Biochemist: What are we starting from? I have two sequences.

The target, a copper chaperone from Candidatus Kryptonia: MNKLTLTVEGMTCHHCEMTIEKAVKQLKNVVSAKADHMNKTLEIIYTGELKIDDVKQKVEEVGYKVLV

The starting antibody Fv, numbered sequentially along each chain: VH: QVQLKQSGPGLVQPSQSLSITCTVSGFSLTEHSVHWVRQSPGKGLEWLGVIYTLGRANYNTPFTSRLSINKDNSKSQVFFKMNSLQSNDTAIYYCARGAQPGTRSFDYWGQGTLVTVSA VL: DILLTQSPVILSVSPGERVSFSCRASQSVYNHLHWYQQRTNGSPRLLIKYASTLVDGIPSRFSGSGSGTDFTLSINSVESEDIADYYCQQGSGLPLTFGAGTKLELK

Co-folded model of the target and the binder:
Amino acid sequence: MNKLTLTVEGMTCHHCEMTIEKAVKQLKNVVSAKADHMNKTLEIIYTGELKIDDVKQKVEEVGYKVLV
Amino acid sequence: QVQLKQSGPGLVQPSQSLSITCTVSGFSLTEHSVHWVRQSPGKGLEWLGVIYTLGRANYNTPFTSRLSINKDNSKSQVFFKMNSLQSNDTAIYYCARGAQPGTRSFDYWGQGTLVTVSA
Amino acid sequence: DILLTQSPVILSVSPGERVSFSCRASQSVYNHLHWYQQRTNGSPRLLIKYASTLVDGIPSRFSGSGSGTDFTLSINSVESEDIADYYCQQGSGLPLTFGAGTKLELK
């Protein structure tokens, strides 16, 4: 199991967290996703390969931005 | 200064195609998404689609078969193409910059392009 | 699709009066509700984002309130430059949708 932690701008509440988590879970190889609007973090547990650009794209599609 | 400038007005015959170029300045297409919205007497303001910073587009469902949005980041241009126009496609078409962070709102708009589809 | 219902269709007020615009959503949009002004022959102009956050450069006489399904835009003392159409827009779900607008006119 691999772990990736990213910074995400624009989360203001628990609904924002749930929206991002649901979107990221649609990606291949993602086991779990946990967003935290207080710390501005997105933690992804995954297997195999996960491309950061695919995560960035999914997060943008639901109205948020990943910072590196 | 952030600006979105659209190509000029168009008269389009039924069943023909519409092409609009939105040229942006004051920001990069790698930093902001660009949305397309039209305004008509019959349907008011109607969201048509978006092109995201990484180049993927998403379209409002009724338009998926006939709308294409593309961009050239180096030229700061977004290209809107819609096929098979009918009279009820007569509207003012806008490109608009997606605001950031974390909103799906439109903080800067182009001047609009009036498109008339003859009867 | 999320339907936004704006009321009334037309507001007629005297200069200096307080005015309020209503927007109701067919399902919760949380705080993802935004307000625009459109003057005659102009493009929409973003006034309020996230229900209540005033956009930089917008006069402080504008304010927004609400969450969930029921939202209000207010002008606490109407000026002649405020003659325009006003639209709400939701950002909670695709497709993004707009209300039909409320026209503000002076008596």

Structural biologist: The heavy chain makes most of the contact. Its CDR-H2 lies along the target helix carrying Gln57, Glu60 and Glu61, while CDR-H3 hydrogen-bonds to the backbone of target Gly63 in the following loop. Light-chain Tyr30 rests against target His15. All structures and outcomes here are computed, by comparing predicted interfaces, and none is measured.

Biochemist: What does the first trial, heavy-chain Arg104Phe in CDR-H3, do?

Structural biologist: It brings a large predicted gain and becomes the working design. Arginine hydrogen-bonds to the target's Glu61 backbone and lies against Val62 and Gly63. Phenylalanine keeps only the packing, while heavy-chain Tyr52 picks up a bond to that backbone. A nonpolar ring probably suits this uncharged patch better.

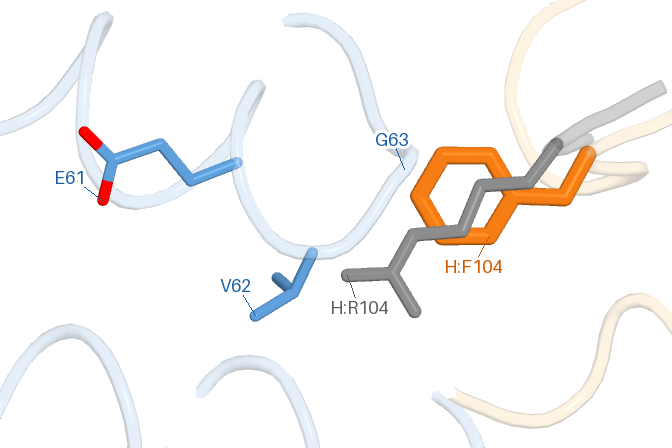
Heavy-chain Arg104Phe beside target Glu61, Val62 and Gly63, with the old side chain gray, the new one orange and the target blue. In every panel, a dashed line is a polar contact in that particular model; some don't hold up in repeat predictions, and the text doesn't count them.

Biochemist: And light-chain Tyr30Phe, in CDR-L1?

Structural biologist: The prediction is essentially unchanged, so tyrosine stays. Either ring sits against target His15, suggesting that the hydroxyl adds little.

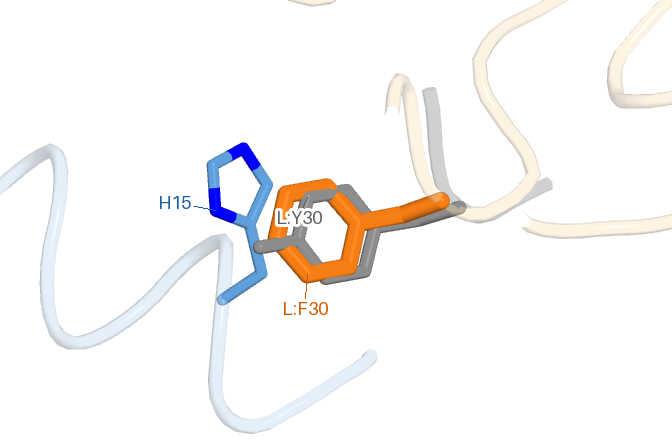
Light-chain Tyr30Phe with target His15.

Biochemist: How about heavy-chain Arg56Asn + Phe104Gly?

Structural biologist: That comes out far behind, and the model cannot place the antibody reliably. The pair removes Arg56's salt bridge to target Glu61 and the ring covering Val62 and Gly63. Either could matter, so we keep both residues.

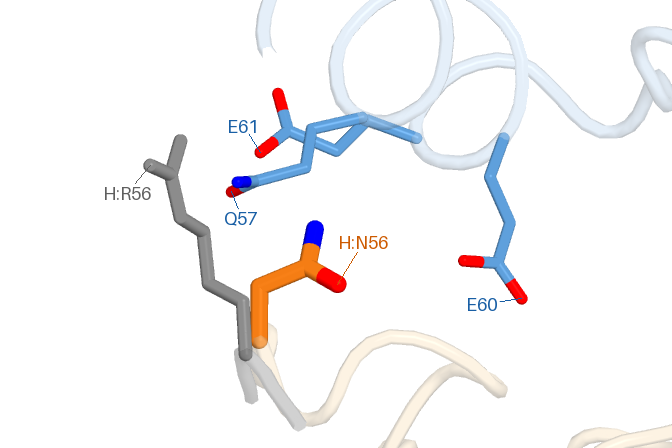
Heavy-chain Arg56Asn, overlaid on the earlier pose, near target Gln57, Glu60 and Glu61.

Biochemist: What happens with heavy-chain Gly102Lys?

Structural biologist: A large predicted loss, so it is dropped. Glycine makes a backbone-to-backbone hydrogen bond with target Gly63, whereas lysine only grazes Gly10, Gly63 and Tyr64. So close an approach may leave little room for a side chain.

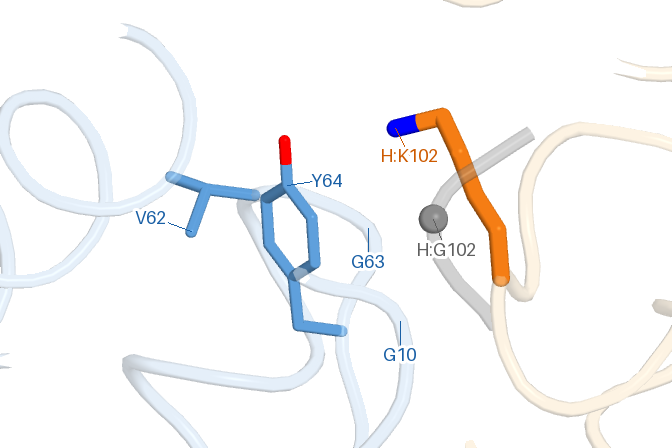
Heavy-chain Gly102Lys among target Gly10, Gly63 and Tyr64.

Biochemist: Take heavy-chain Tyr52Thr + Leu54Ile with light-chain Tyr30Trp.

Structural biologist: The predicted effect is strongly negative, and none is kept. In the working design, Tyr52 covers target Glu60 and Glu61, Leu54 meets Lys56 and Gln57, and Tyr30 meets His15. The variant has no dependable placement, so I cannot apportion the loss.

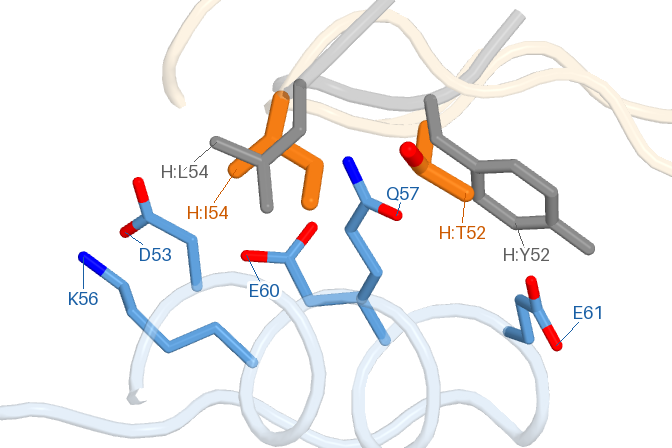
Heavy-chain Leu54Ile and Tyr52Thr near target Lys56, Gln57, Glu60 and Glu61.

Biochemist: What about heavy-chain Thr53Arg + light-chain Tyr50Asp?

Structural biologist: By the model, that is much less likely to bind, and we discard it. Thr53 hydrogen-bonds to target Glu60 through both backbone and side chain, and Tyr50 touches Thr12. Arginine might seem a natural partner for glutamate, but its length could spoil that close fit. With paired changes and an uncertain pose, that remains a guess.

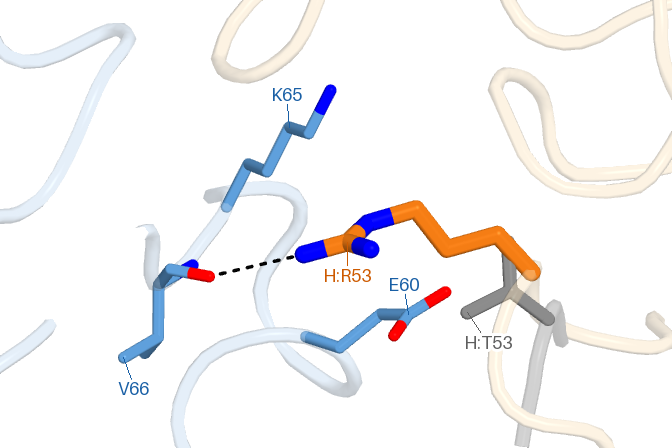
Heavy-chain Thr53Arg near target Glu60, Lys65 and Val66.

Biochemist: And light-chain Tyr30Ile alone?

Structural biologist: It falls far behind in the prediction, so Tyr30 remains. Isoleucine still reaches target His15, though heavy-chain Tyr52 loses its bond to the Glu61 backbone. Since phenylalanine is tolerated, I infer that a flat aromatic face suits the histidine better than a branched aliphatic group.

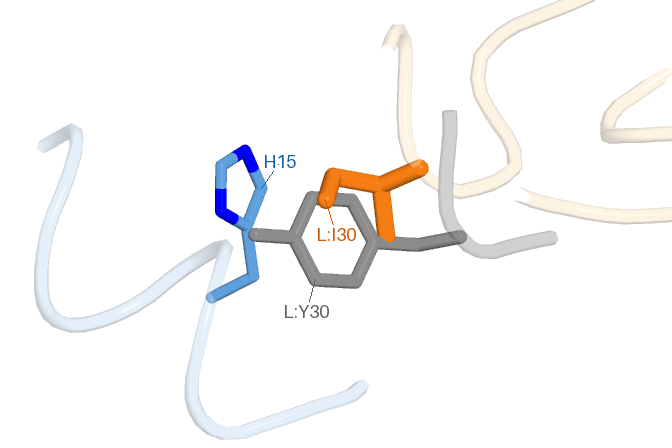
Light-chain Tyr30Ile with target His15.

Biochemist: How does heavy-chain Tyr52Thr + Gly102Ala with light-chain Leu94Ala fare?

Structural biologist: It gives a large predicted loss and is set aside. It removes Tyr52's ring from target Glu60 and Glu61, adds a methyl where Gly102 meets Gly63, and shortens Leu94, which only brushes Glu61. No trustworthy arrangement emerges to show which matters most.

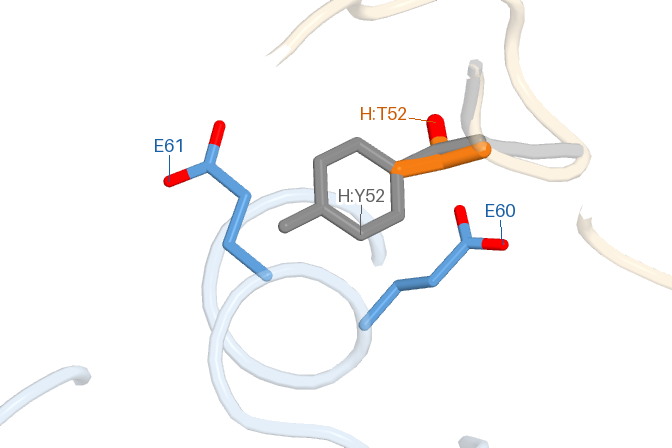
Heavy-chain Tyr52Thr, overlaid on the earlier pose, beside target Glu60 and Glu61.

Biochemist: What of light-chain Ser92Arg, in CDR-L3?

Structural biologist: The predicted effect is neutral, so serine stays. Both residues merely skim target His15. Some heavy-chain contacts rearrange without net benefit, and this position seems peripheral.

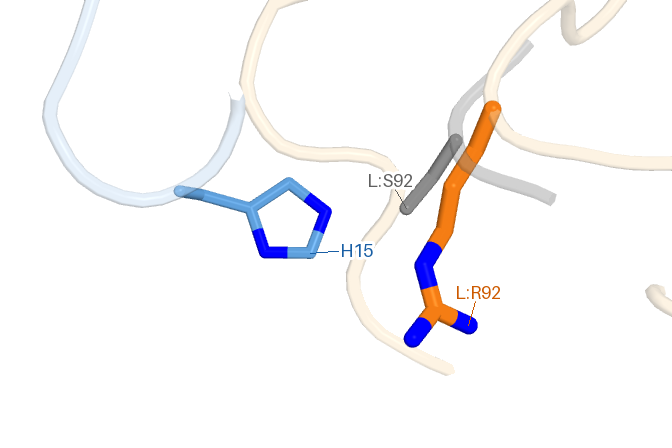
Light-chain Ser92Arg with target His15.

Biochemist: And heavy-chain Gly102Thr?

Structural biologist: That is a predicted loss, milder than with lysine, and we keep glycine. Threonine likewise gives up the backbone bond to target Gly63, touching it and Gly10 only lightly. Even a modest side chain appears to disturb this loop's fit.

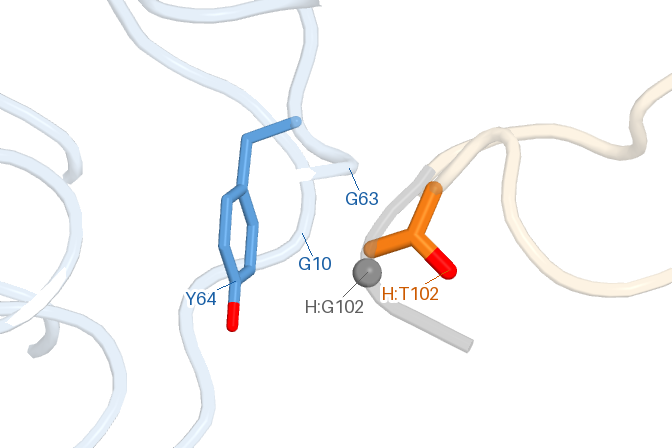
Heavy-chain Gly102Thr near target Gly10, Gly63 and Tyr64.

Biochemist: What does heavy-chain Phe104His do?

Structural biologist: It comes out far behind, leaving phenylalanine in place. Histidine lies against the same target residues, Val62 and Gly63, so those contacts alone don't explain it. Both histidine and arginine are more polar than phenylalanine, which suggests that hydrophobicity matters here.

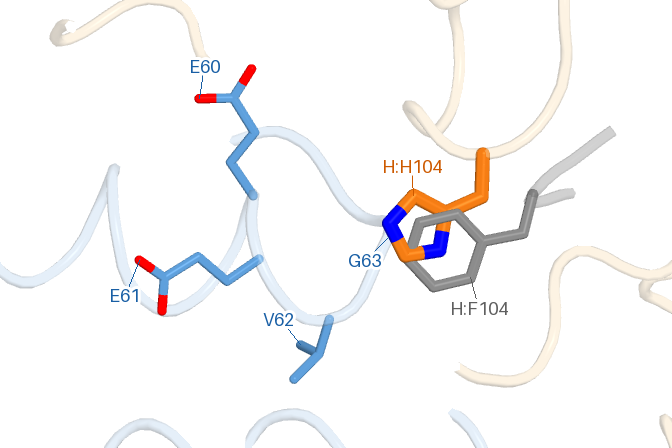
Heavy-chain Phe104His beside target Glu60, Glu61, Val62 and Gly63.

Biochemist: Consider heavy-chain Tyr52Lys + Arg56Gln + Gly102Asn.

Structural biologist: The model finds it far less likely to bind, and the working design stands. The ring over target Glu60 and Glu61, the arginine paired with Glu61 and the glycine against Gly63 all go at once. The complex is too uncertain to interpret residue by residue.

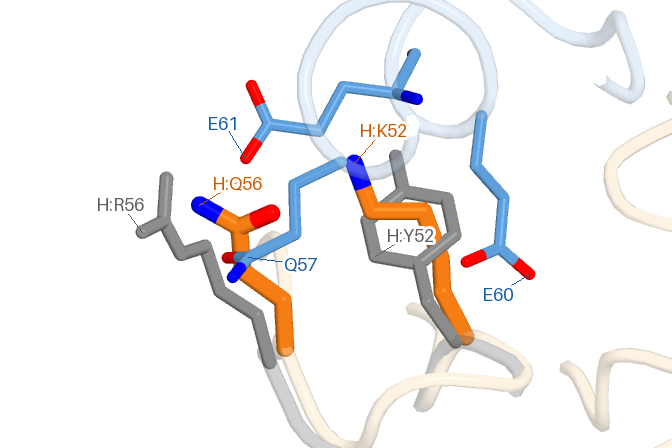
Heavy-chain Arg56Gln and Tyr52Lys, overlaid on the earlier pose, near target Gln57, Glu60 and Glu61.

Biochemist: How about heavy-chain Tyr52Leu + Thr53Ala?

Structural biologist: The predicted effect is negative, so neither is kept. Leucine still covers target Glu60 and Glu61 but lacks tyrosine's bond to the Glu61 backbone. Alanine retains the backbone bond to Glu60 while losing threonine's side-chain bond and packing. Either missing hydroxyl could contribute.

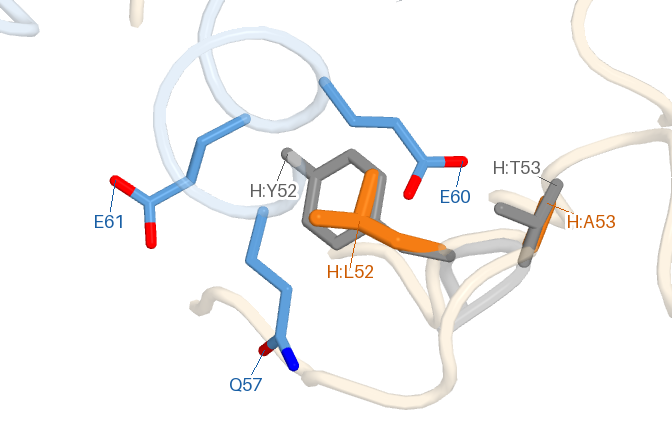
Heavy-chain Tyr52Leu and Thr53Ala along target Gln57, Glu60 and Glu61.

Biochemist: And heavy-chain Ser33Thr + Asn58Ser with light-chain Ser92Lys?

Structural biologist: That comes out ahead in the prediction and becomes the working design. Thr33, in CDR-H1, makes a faint new contact with target Glu60. Position 58 has no consistent contact before or after, and Lys92 skims His15 as serine does. Elsewhere, heavy-chain Glu31 gains a backbone bond to target Lys65, and Tyr52 reaches Gln57 while losing its Glu61 bond. These shifts don't clearly explain the gain, and no single change can be credited.

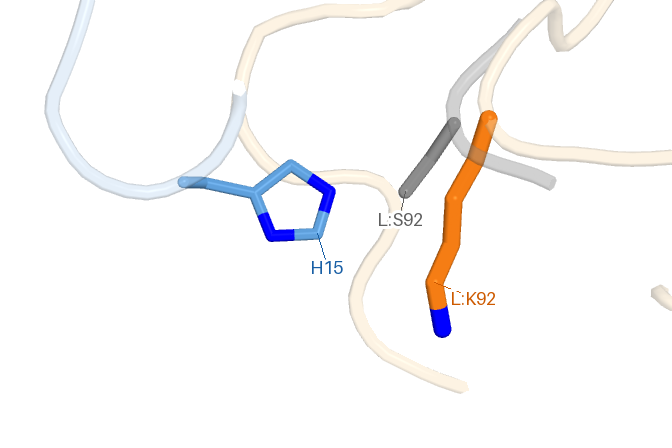
Light-chain Ser92Lys with target His15.

Biochemist: What about light-chain Tyr30Glu?

Structural biologist: A large predicted loss, so we retain tyrosine. Glutamate still touches target His15, but like isoleucine it has no ring, which again points to aromatic packing.

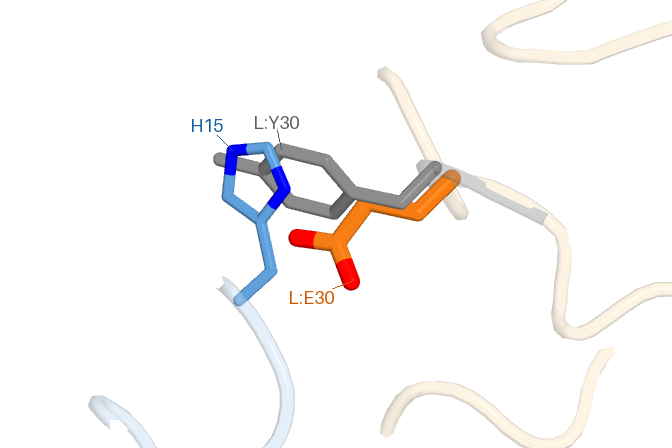
Light-chain Tyr30Glu with target His15.

Biochemist: And heavy-chain Glu31Asp + Gly98Ile?

Structural biologist: The pair yields a predicted gain and is carried forward. Asp31 keeps the backbone bond to target Lys65, and position 98 has no regular target contact with either residue. Heavy-chain Arg56 gains a salt bridge to target Asp54, and the backbone bond to Gly63 now comes from Gly102 instead of Thr103, while light-chain Asn31 loses a bond to Thr12. Isoleucine might reshape CDR-H3, but its effect cannot be separated from aspartate's.

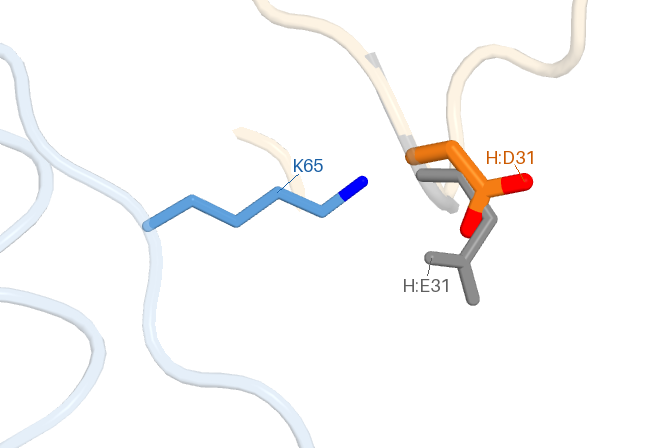
Heavy-chain Glu31Asp with target Lys65.

Biochemist: Which design is best overall?

Structural biologist: This one, which is predicted to be far ahead of the start, with a confidently modelled interface. It carries heavy-chain Glu31Asp + Ser33Thr + Asn58Ser + Gly98Ile + Arg104Phe and light-chain Ser92Lys.

Its sequence is: VH: QVQLKQSGPGLVQPSQSLSITCTVSGFSLTDHTVHWVRQSPGKGLEWLGVIYTLGRASYNTPFTSRLSINKDNSKSQVFFKMNSLQSNDTAIYYCARIAQPGTFSFDYWGQGTLVTVSA VL: DILLTQSPVILSVSPGERVSFSCRASQSVYNHLHWYQQRTNGSPRLLIKYASTLVDGIPSRFSGSGSGTDFTLSINSVESEDIADYYCQQGKGLPLTFGAGTKLELK

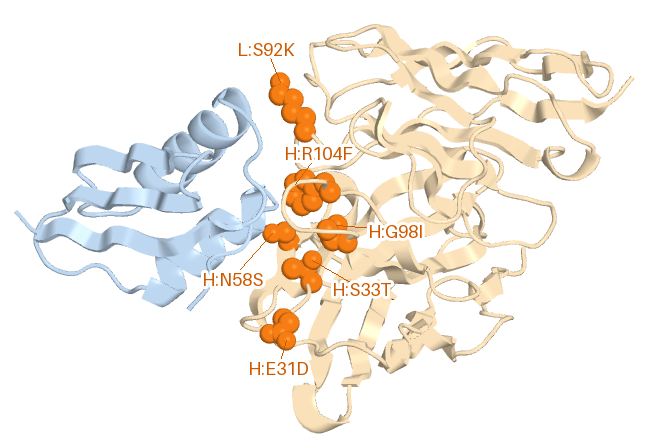
The final complex, with the target pale blue, the binder pale orange and side chains that differ from the start as orange spheres.

Biochemist: So what does this target want from a binder?

Structural biologist: The predictions favor a nonpolar ring at heavy-chain 104 over target Val62 and Gly63, glycine at heavy-chain 102 against the Gly63 backbone, and tyrosine or phenylalanine at light-chain 30 against His15. Single changes support each of these.

Along the target helix, they favor keeping heavy-chain Tyr52 over Glu60 and Glu61, Thr53 hydrogen-bonded to Glu60, Leu54 against Asp53 and Lys56, and Arg56 near an acidic partner, though these are only changed in combination. Heavy-chain Asp31 and Pro101 add contacts at target Lys65, and light-chain 92 tolerates a long basic side chain.

They argue against polar residues at heavy-chain 104, added bulk at heavy-chain 102, losing the ring at light-chain 30, and replacing several of the main contact residues at once.